Mutations in a nanobody interface against an LppP/LprE family lipoprotein

The target is an LppP/LprE family lipoprotein from Curtobacterium, and the sequence studied may be one domain of it. The binder is a nanobody, a single antibody domain that meets its target mainly through three loops, CDR1 to CDR3. Residues are numbered sequentially along each chain, not by an antibody scheme.

Target sequence: MTETVTAPPSVAASTPTPTPTPTCGPTSGAEAAAAGIAALPLPAGLEDAKWDAANADYSGYDACAPLSWSVVEPEFATAGSPYAILLFHEGRYLGTATAEQYAFEPTIERRSESAVTVTYKFAKAGEPNAAPSGRTTATFTWNDETGRVDMTGDTPPAQ

Starting design: QVQLQESGGGLVQAGGSLRLSCAASGRTDSVYAYGWFRKAPGKEREFVAAINLIDDYIYYADSVKGRFAFSRDNAKNTVYLQMNSLKPEDTAVYYCVARPLRVTRSEPSDGLNYWGQGTQVTVSS

In its modelled pose, the starting design sits on a group of target loops rich in acidic residues. The target contributes Asp48, Asp52, Asp57, Glu73, Glu75 and Glu105, with Lys50 as a lone basic residue among them and Phe76 as an exposed aromatic one. From CDR3 of the binder, Arg99 forms salt bridges with target Asp52 and Glu73 and packs against Glu75 and Phe76, while Arg102 pairs with Glu73 and Arg105 with Asp57. Binder Tyr32, in CDR1, hydrogen-bonds to target Asp52 and Asn55 and lies against Ala54. From CDR2, binder Tyr57 and Tyr59 cover target Lys50, and Asp55 forms a salt bridge with it. Binder Ala33, Phe37, Val97 and Asn113 surround target Phe76.

The structures are computed, not measured, and so is every effect on binding, which is judged from how a structure prediction model rates the interface. Each trial below is compared with the best design so far, called the template.

The first trial makes the mutation S109W in CDR3. The S109W variant's affinity for the target is predicted to be lower than that of the template, which stays as it is. In the template, the side chain of binder Ser109 hydrogen-bonds to target Glu73, and its backbone hydrogen-bonds to target Glu105. With tryptophan the model settles on no reliable placement, so the new contacts cannot be read. A likely reason is size: a large aromatic ring replaces a small hydroxyl-bearing side chain in a spot already in close contact with the target.

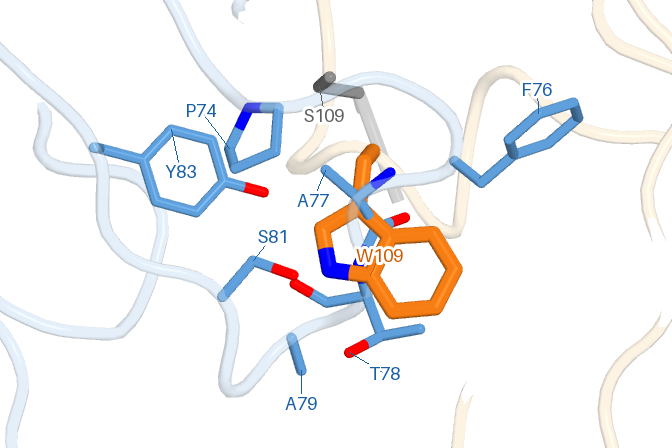
Close-up of S109W laid onto the earlier design's pose, with the old side chain in gray, the new one in orange and target residues including Phe76, Ala77, Thr78 and Tyr83 in blue. Only one of the repeated predictions is pictured each time, with dashes for its possible hydrogen bonds; the description keeps to bonds found in a majority of the models.

The second trial makes the mutation R99Y, also in CDR3. Against the target, R99Y makes for a much worse binder by prediction, and the template is kept. Binder Arg99 bridges target Asp52 and Glu73 and packs on Glu75 and Phe76. The pose of the tyrosine variant is too uncertain to show what replaces these contacts. Tyrosine keeps a polar group and adds an aromatic ring, but it has no positive charge to set against the acidic residues, which probably accounts for the loss.

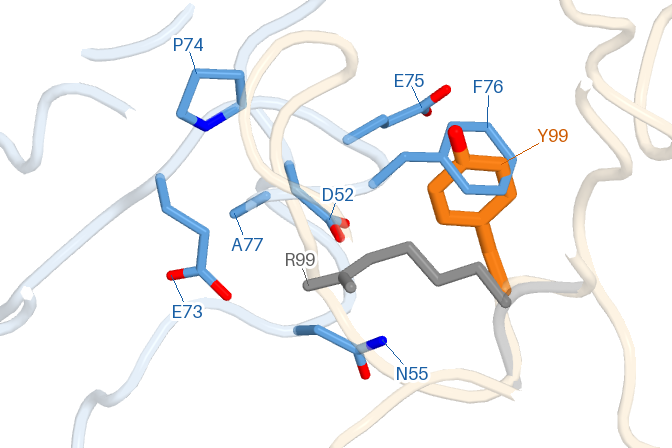
Close-up of R99Y laid onto the earlier design's pose, near target residues Asp52, Glu73, Glu75 and Phe76.

The third trial makes the mutation R99L at the same position. The R99L variant is expected to bind the target far less tightly than the template, which again remains in place. The contacts at stake are those of the previous trial: salt bridges to target Asp52 and Glu73, and packing on Glu75 and Phe76. Here too the model gives no dependable pose. Leucine could in principle lie against target Phe76, but it is uncharged and nonpolar, so it leaves the acidic residues without a partner.

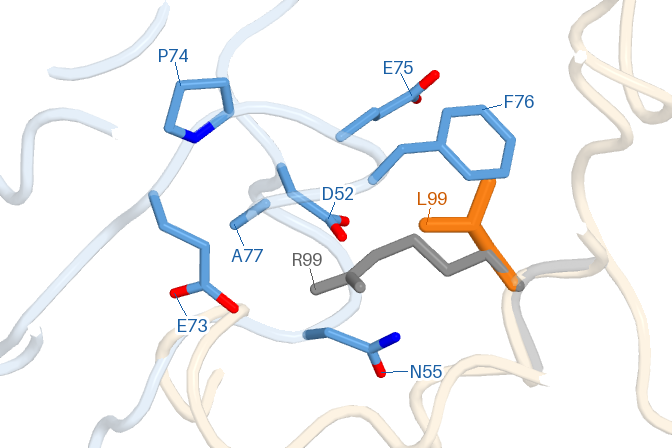
Close-up of R99L laid onto the earlier design's pose, near target residues Asp52, Glu73, Glu75 and Phe76.

The fourth trial makes the mutation Y59K in CDR2. Carrying Y59K, the binder is predicted to be impaired in binding relative to the template, which does not change. Binder Tyr59 packs across target Asp48, Ala49 and Lys50 and hydrogen-bonds to target Glu75. The lysine variant has no trustworthy pose, so its own contacts remain unknown. Lysine might be expected to suit Asp48 and Glu75, but it gives up the broad aromatic surface and brings a second positive charge close to target Lys50, which may be why it fails to compensate.

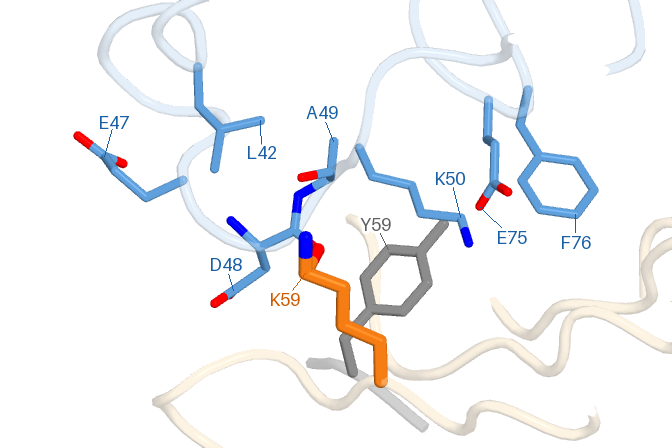
Close-up of Y59K, near target residues Asp48, Ala49, Lys50 and Glu75.

The fifth trial makes the mutation L101P in CDR3. The L101P variant's affinity for the target is predicted to be higher than that of the template, and it becomes the new template. Binder Leu101 packs on target Ala54, whereas Pro101 makes only slight contact with target Asn55, so the residue itself gains nothing visible. The changes lie elsewhere. Binder Arg105 adds a salt bridge with target Glu105 but loses its hydrogen bond to the backbone of Ala56, and binder Tyr57 now hydrogen-bonds to the backbone of Asp48. Binder Asn52 gains packing on target Glu75, while Asp110 loses its packing on Thr78. These mixed shifts do not clearly explain the improvement.

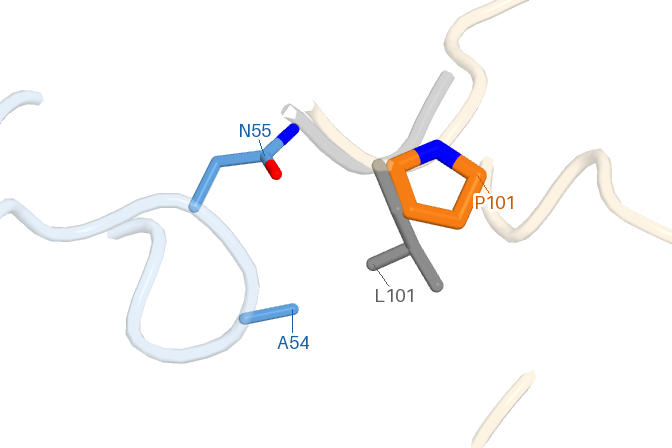
Close-up of L101P, near target residues Ala54 and Asn55.

The sixth trial returns to position 99 with R99F, now on the L101P template. Against the target, R99F makes for a much worse binder by prediction, and it is not carried forward. Binder Arg99 still holds its salt bridges with target Asp52 and Glu73 and packs on Phe76. No firm pose emerges for the phenylalanine variant. An aromatic ring could reasonably be placed beside target Phe76, yet it cannot answer the negative charge of Asp52 and Glu73, and that is the probable cost.

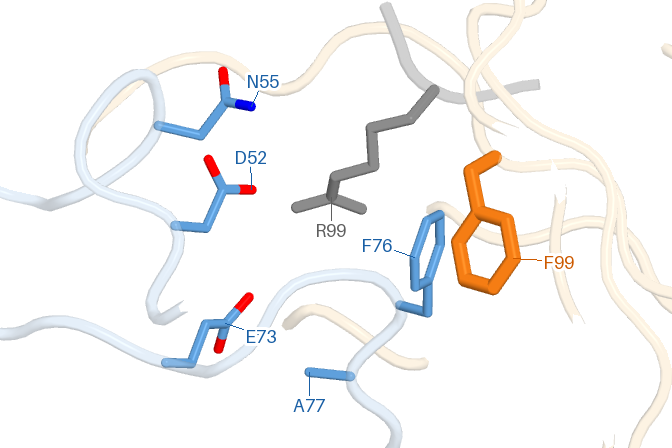
Close-up of R99F, near target residues Asp52, Glu73 and Phe76.

The seventh trial combines two mutations, D55E in CDR2 and P100L in CDR3. The double variant is expected to bind the target more tightly than the template, and it takes over that role. The local contacts suggest the opposite. Binder Asp55 has a salt bridge with target Lys50, while Glu55 only grazes Ala53 and Ala54; the backbone of Pro100 hydrogen-bonds to target Asn55, while Leu100 merely comes near it. Around them, binder Phe47 gains packing on target Asp48, the backbone of Asp62 hydrogen-bonds to Asp48, and Tyr59 shifts its packing from Asp48 towards Glu75. The contacts leave the gain unexplained, and the trial cannot say which mutation is responsible.

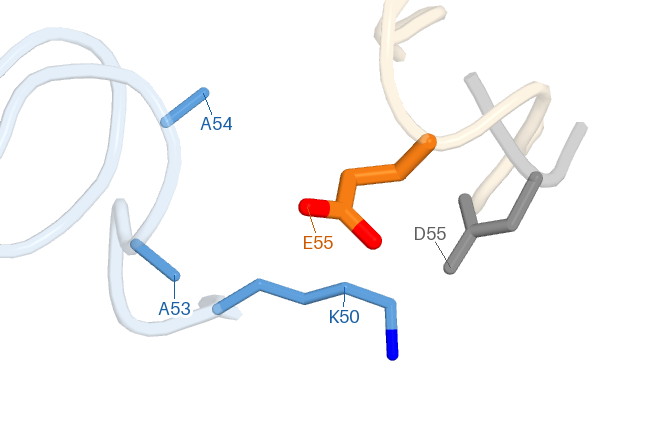
Close-up of D55E, near target residues Lys50, Ala53 and Ala54.

The eighth trial repeats R99Y on this new template. Carrying R99Y, the binder is predicted to be severely impaired in binding relative to the template, which is retained. Binder Arg99 has the same partners as before, with salt bridges to target Asp52 and Glu73 and packing on Phe76, and the tyrosine variant again lacks a reliable pose. The altered residues at 55, 100 and 101 therefore do not make tyrosine acceptable here. The missing positive charge remains the simplest explanation.

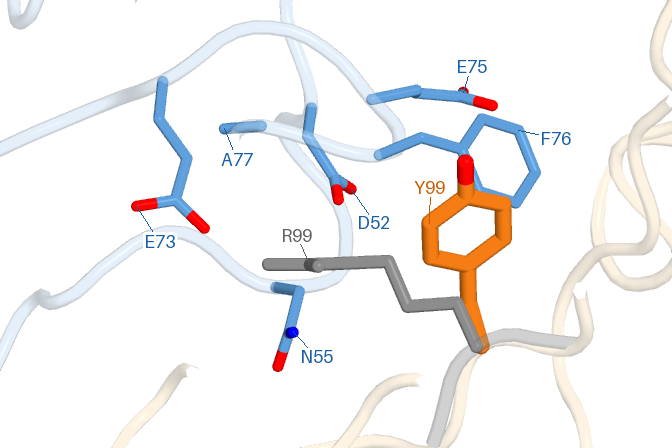
Close-up of R99Y laid onto the earlier design's pose, near target residues Asp52, Glu73, Glu75 and Phe76.

The ninth trial makes the mutation S109D. The S109D variant's affinity for the target is predicted to be far lower than that of the template, so the serine stays. In this template, the side chain of binder Ser109 hydrogen-bonds to target Glu73 and to the backbone of target Ala77. The aspartate variant yields no pose that can be trusted. Aspartate is not much larger than serine, but it is negatively charged, and repulsion from target Glu73 is a plausible cause.

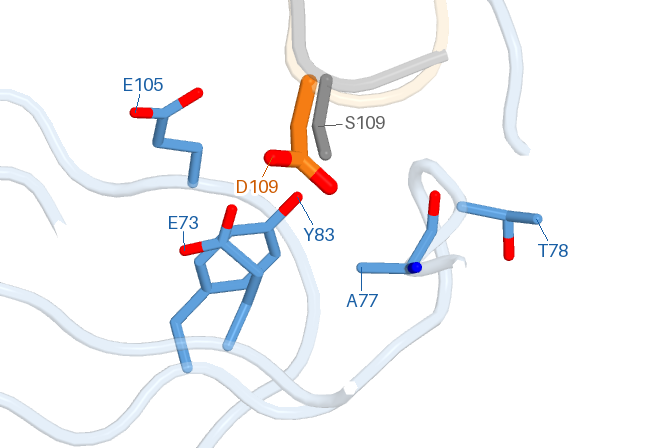
Close-up of S109D, near target residues Glu73, Ala77, Thr78 and Glu105.

The tenth trial makes the mutation D110E, one residue further along CDR3. Against the target, D110E makes for a better binder by prediction, and it is carried forward. Binder Asp110 packs on target Thr78, and its side chain hydrogen-bonds to the backbone of Ala79; Glu110 does exactly the same. The charge is unchanged and the side chain is slightly longer, but the listed contacts give no reason for the improvement.

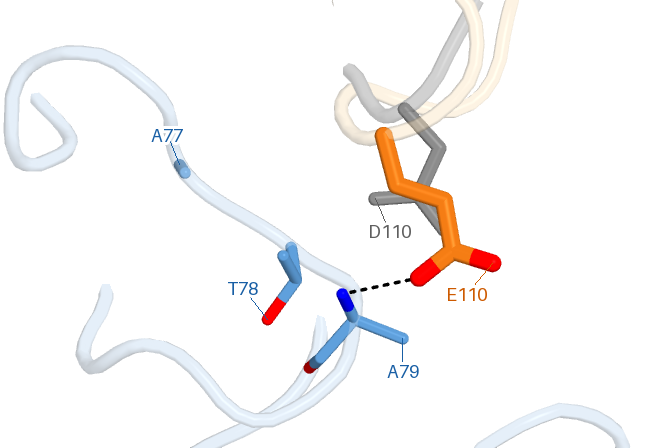
Close-up of D110E, near target residues Ala77, Thr78 and Ala79.

The eleventh trial makes the mutation L112Q, near the end of CDR3. The L112Q variant is expected to bind the target more tightly than the template, and it replaces it. Binder Leu112 has only a marginal contact with target Asn55, and Gln112 has no lasting contact at all. Elsewhere, binder Tyr32 gains packing on target Ala54, while Arg99 loses its salt bridge with Asp52 and keeps the one with Glu73. The effect is thus indirect at best, and the contacts do not account for it.

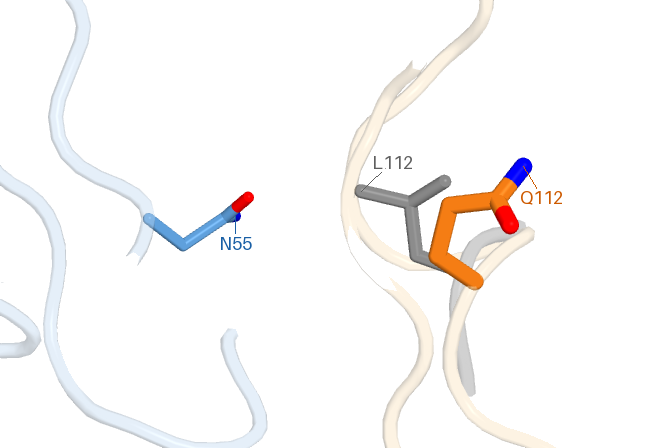
Close-up of L112Q, near target residue Asn55.

The twelfth trial combines Y32K in CDR1 with V103T in CDR3. Carrying both mutations, the binder is predicted to be impaired in binding relative to the template, which is kept. Binder Tyr32 hydrogen-bonds to target Asp52 and packs on Asp52, Ala54 and Asn55. Lys32 forms salt bridges with target Asp52 and Glu75 instead, while residue 103 has no steady target contact before or after. Binder Ile54 loses its packing on Ala54, Tyr59 its packing on Glu75, and the backbone of Arg102 its hydrogen bond to Asn55. The new charge pairs apparently do not repay the lost aromatic packing, although V103T may also contribute.

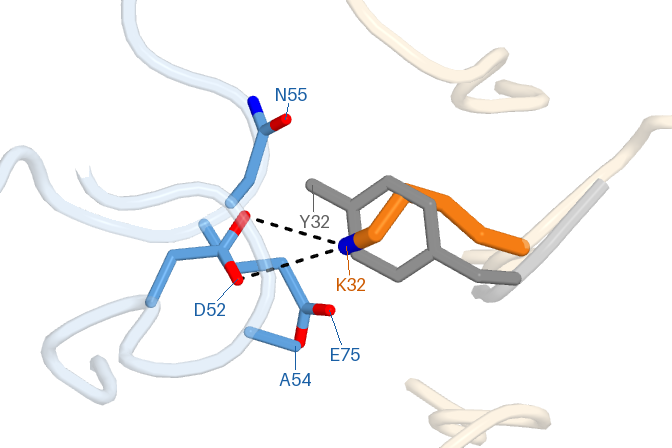
Close-up of Y32K, near target residues Asp52, Ala54, Asn55 and Glu75.

The thirteenth trial makes the mutation E55L in CDR2. The E55L variant's affinity for the target is predicted to be close to that of the template, which therefore stands. Binder Glu55 and Leu55 alike only skim target Ala53 and Ala54. Binder Tyr57 gains packing on target Glu75, and Arg105 loses its salt bridge with Asp57. With so little contact at position 55 itself, a change from charged to nonpolar plausibly matters little.

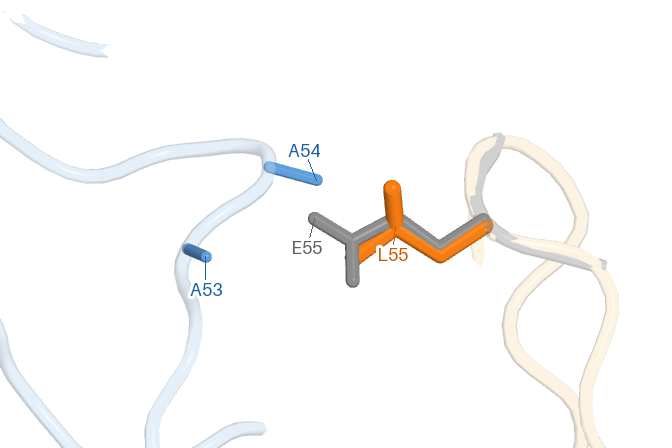
Close-up of E55L, near target residues Ala53 and Ala54.

The fourteenth trial tests Y32K alone. Against the target, Y32K makes for a worse binder by prediction, and the template keeps its tyrosine. This time Lys32 finds no steady partner on the target, and the hydrogen bond to Asp52 and the packing on Asp52, Ala54 and Asn55 are all lost. Binder Tyr59, Arg105 and Glu110 also lose contacts. The result shows that Y32K is harmful without V103T, and the loss of the aromatic ring is again the likely reason.

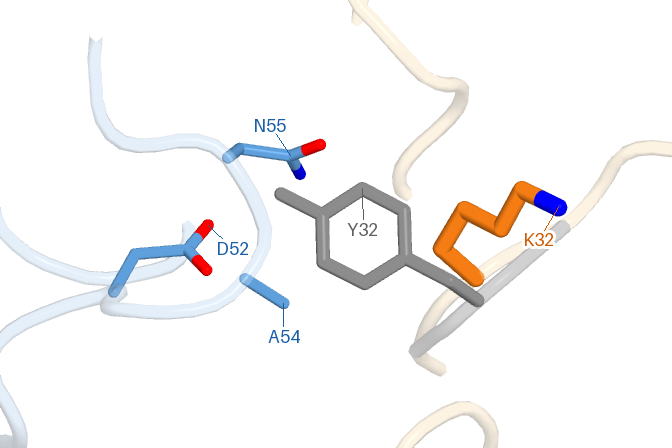
Close-up of Y32K, near target residues Asp52, Ala54 and Asn55.

The fifteenth trial repeats R99L on the current template. The R99L variant is expected to bind the target far less tightly than the template, and it is set aside. Here the new side chain can be followed: Leu99 packs on target Glu75 and Phe76, but the salt bridge from Arg99 to Glu73 is gone. The whole pose shifts, and binder Arg105 loses its salt bridge with Asp57. Nonpolar packing on Phe76 evidently does not stand in for the positive charge.

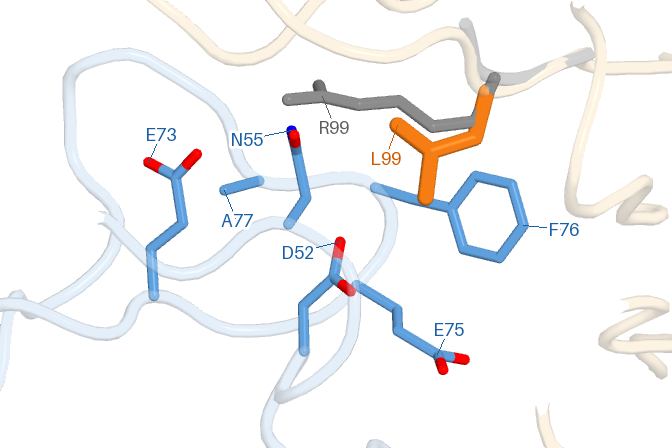
Close-up of R99L, near target residues Asp52, Glu73, Glu75 and Phe76.

The best design overall is the one reached with L112Q. It differs from the start by D55E, P100L, L101P, D110E and L112Q, and its predicted binding is far better than that of the starting design.

Final design: QVQLQESGGGLVQAGGSLRLSCAASGRTDSVYAYGWFRKAPGKEREFVAAINLIEDYIYYADSVKGRFAFSRDNAKNTVYLQMNSLKPEDTAVYYCVARLPRVTRSEPSEGQNYWGQGTQVTVSS

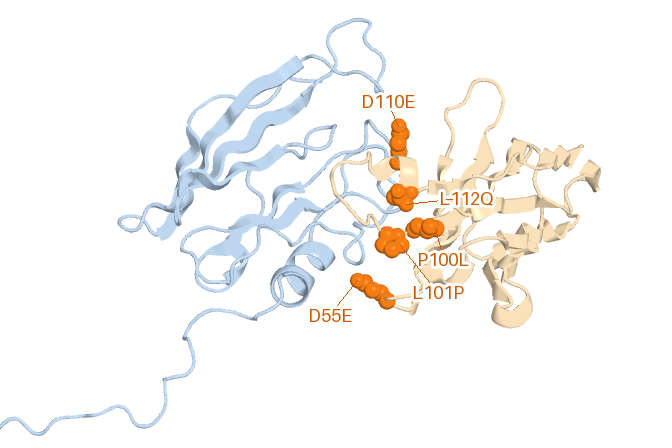
The whole final complex, with the target in pale blue, the binder in pale orange and the side chains that differ from the start as orange spheres.

Taken together, the predictions favor a binder that meets this acidic surface with a positive charge at its centre. Position 99 matters most among those tested: arginine there pairs with target Glu73 and lies against Phe76, and tyrosine, leucine and phenylalanine are all predicted to be much worse. Arg102 and Arg105 make similar charge pairs with the target's acidic residues and seem worth keeping, though neither is tested. Positive charge is not a universal remedy, however. Positions 32 and 59 favor tyrosine, whose ring packs on the target and whose polar group hydrogen-bonds to it, over lysine. Position 109 favors a small, polar, uncharged residue such as serine; both a bulky tryptophan and a negatively charged aspartate are predicted to weaken binding there. At position 110, glutamate is preferred to aspartate. Proline at 101 and glutamine at 112 are also favored, for reasons the contacts do not reveal. The benefit of D55E with P100L belongs to the pair, and position 55 later appears to tolerate leucine as well as glutamate. What the predictions advise against is removing the arginine at 99, trading the tyrosines at 32 and 59 for lysine, and placing bulk or negative charge at 109.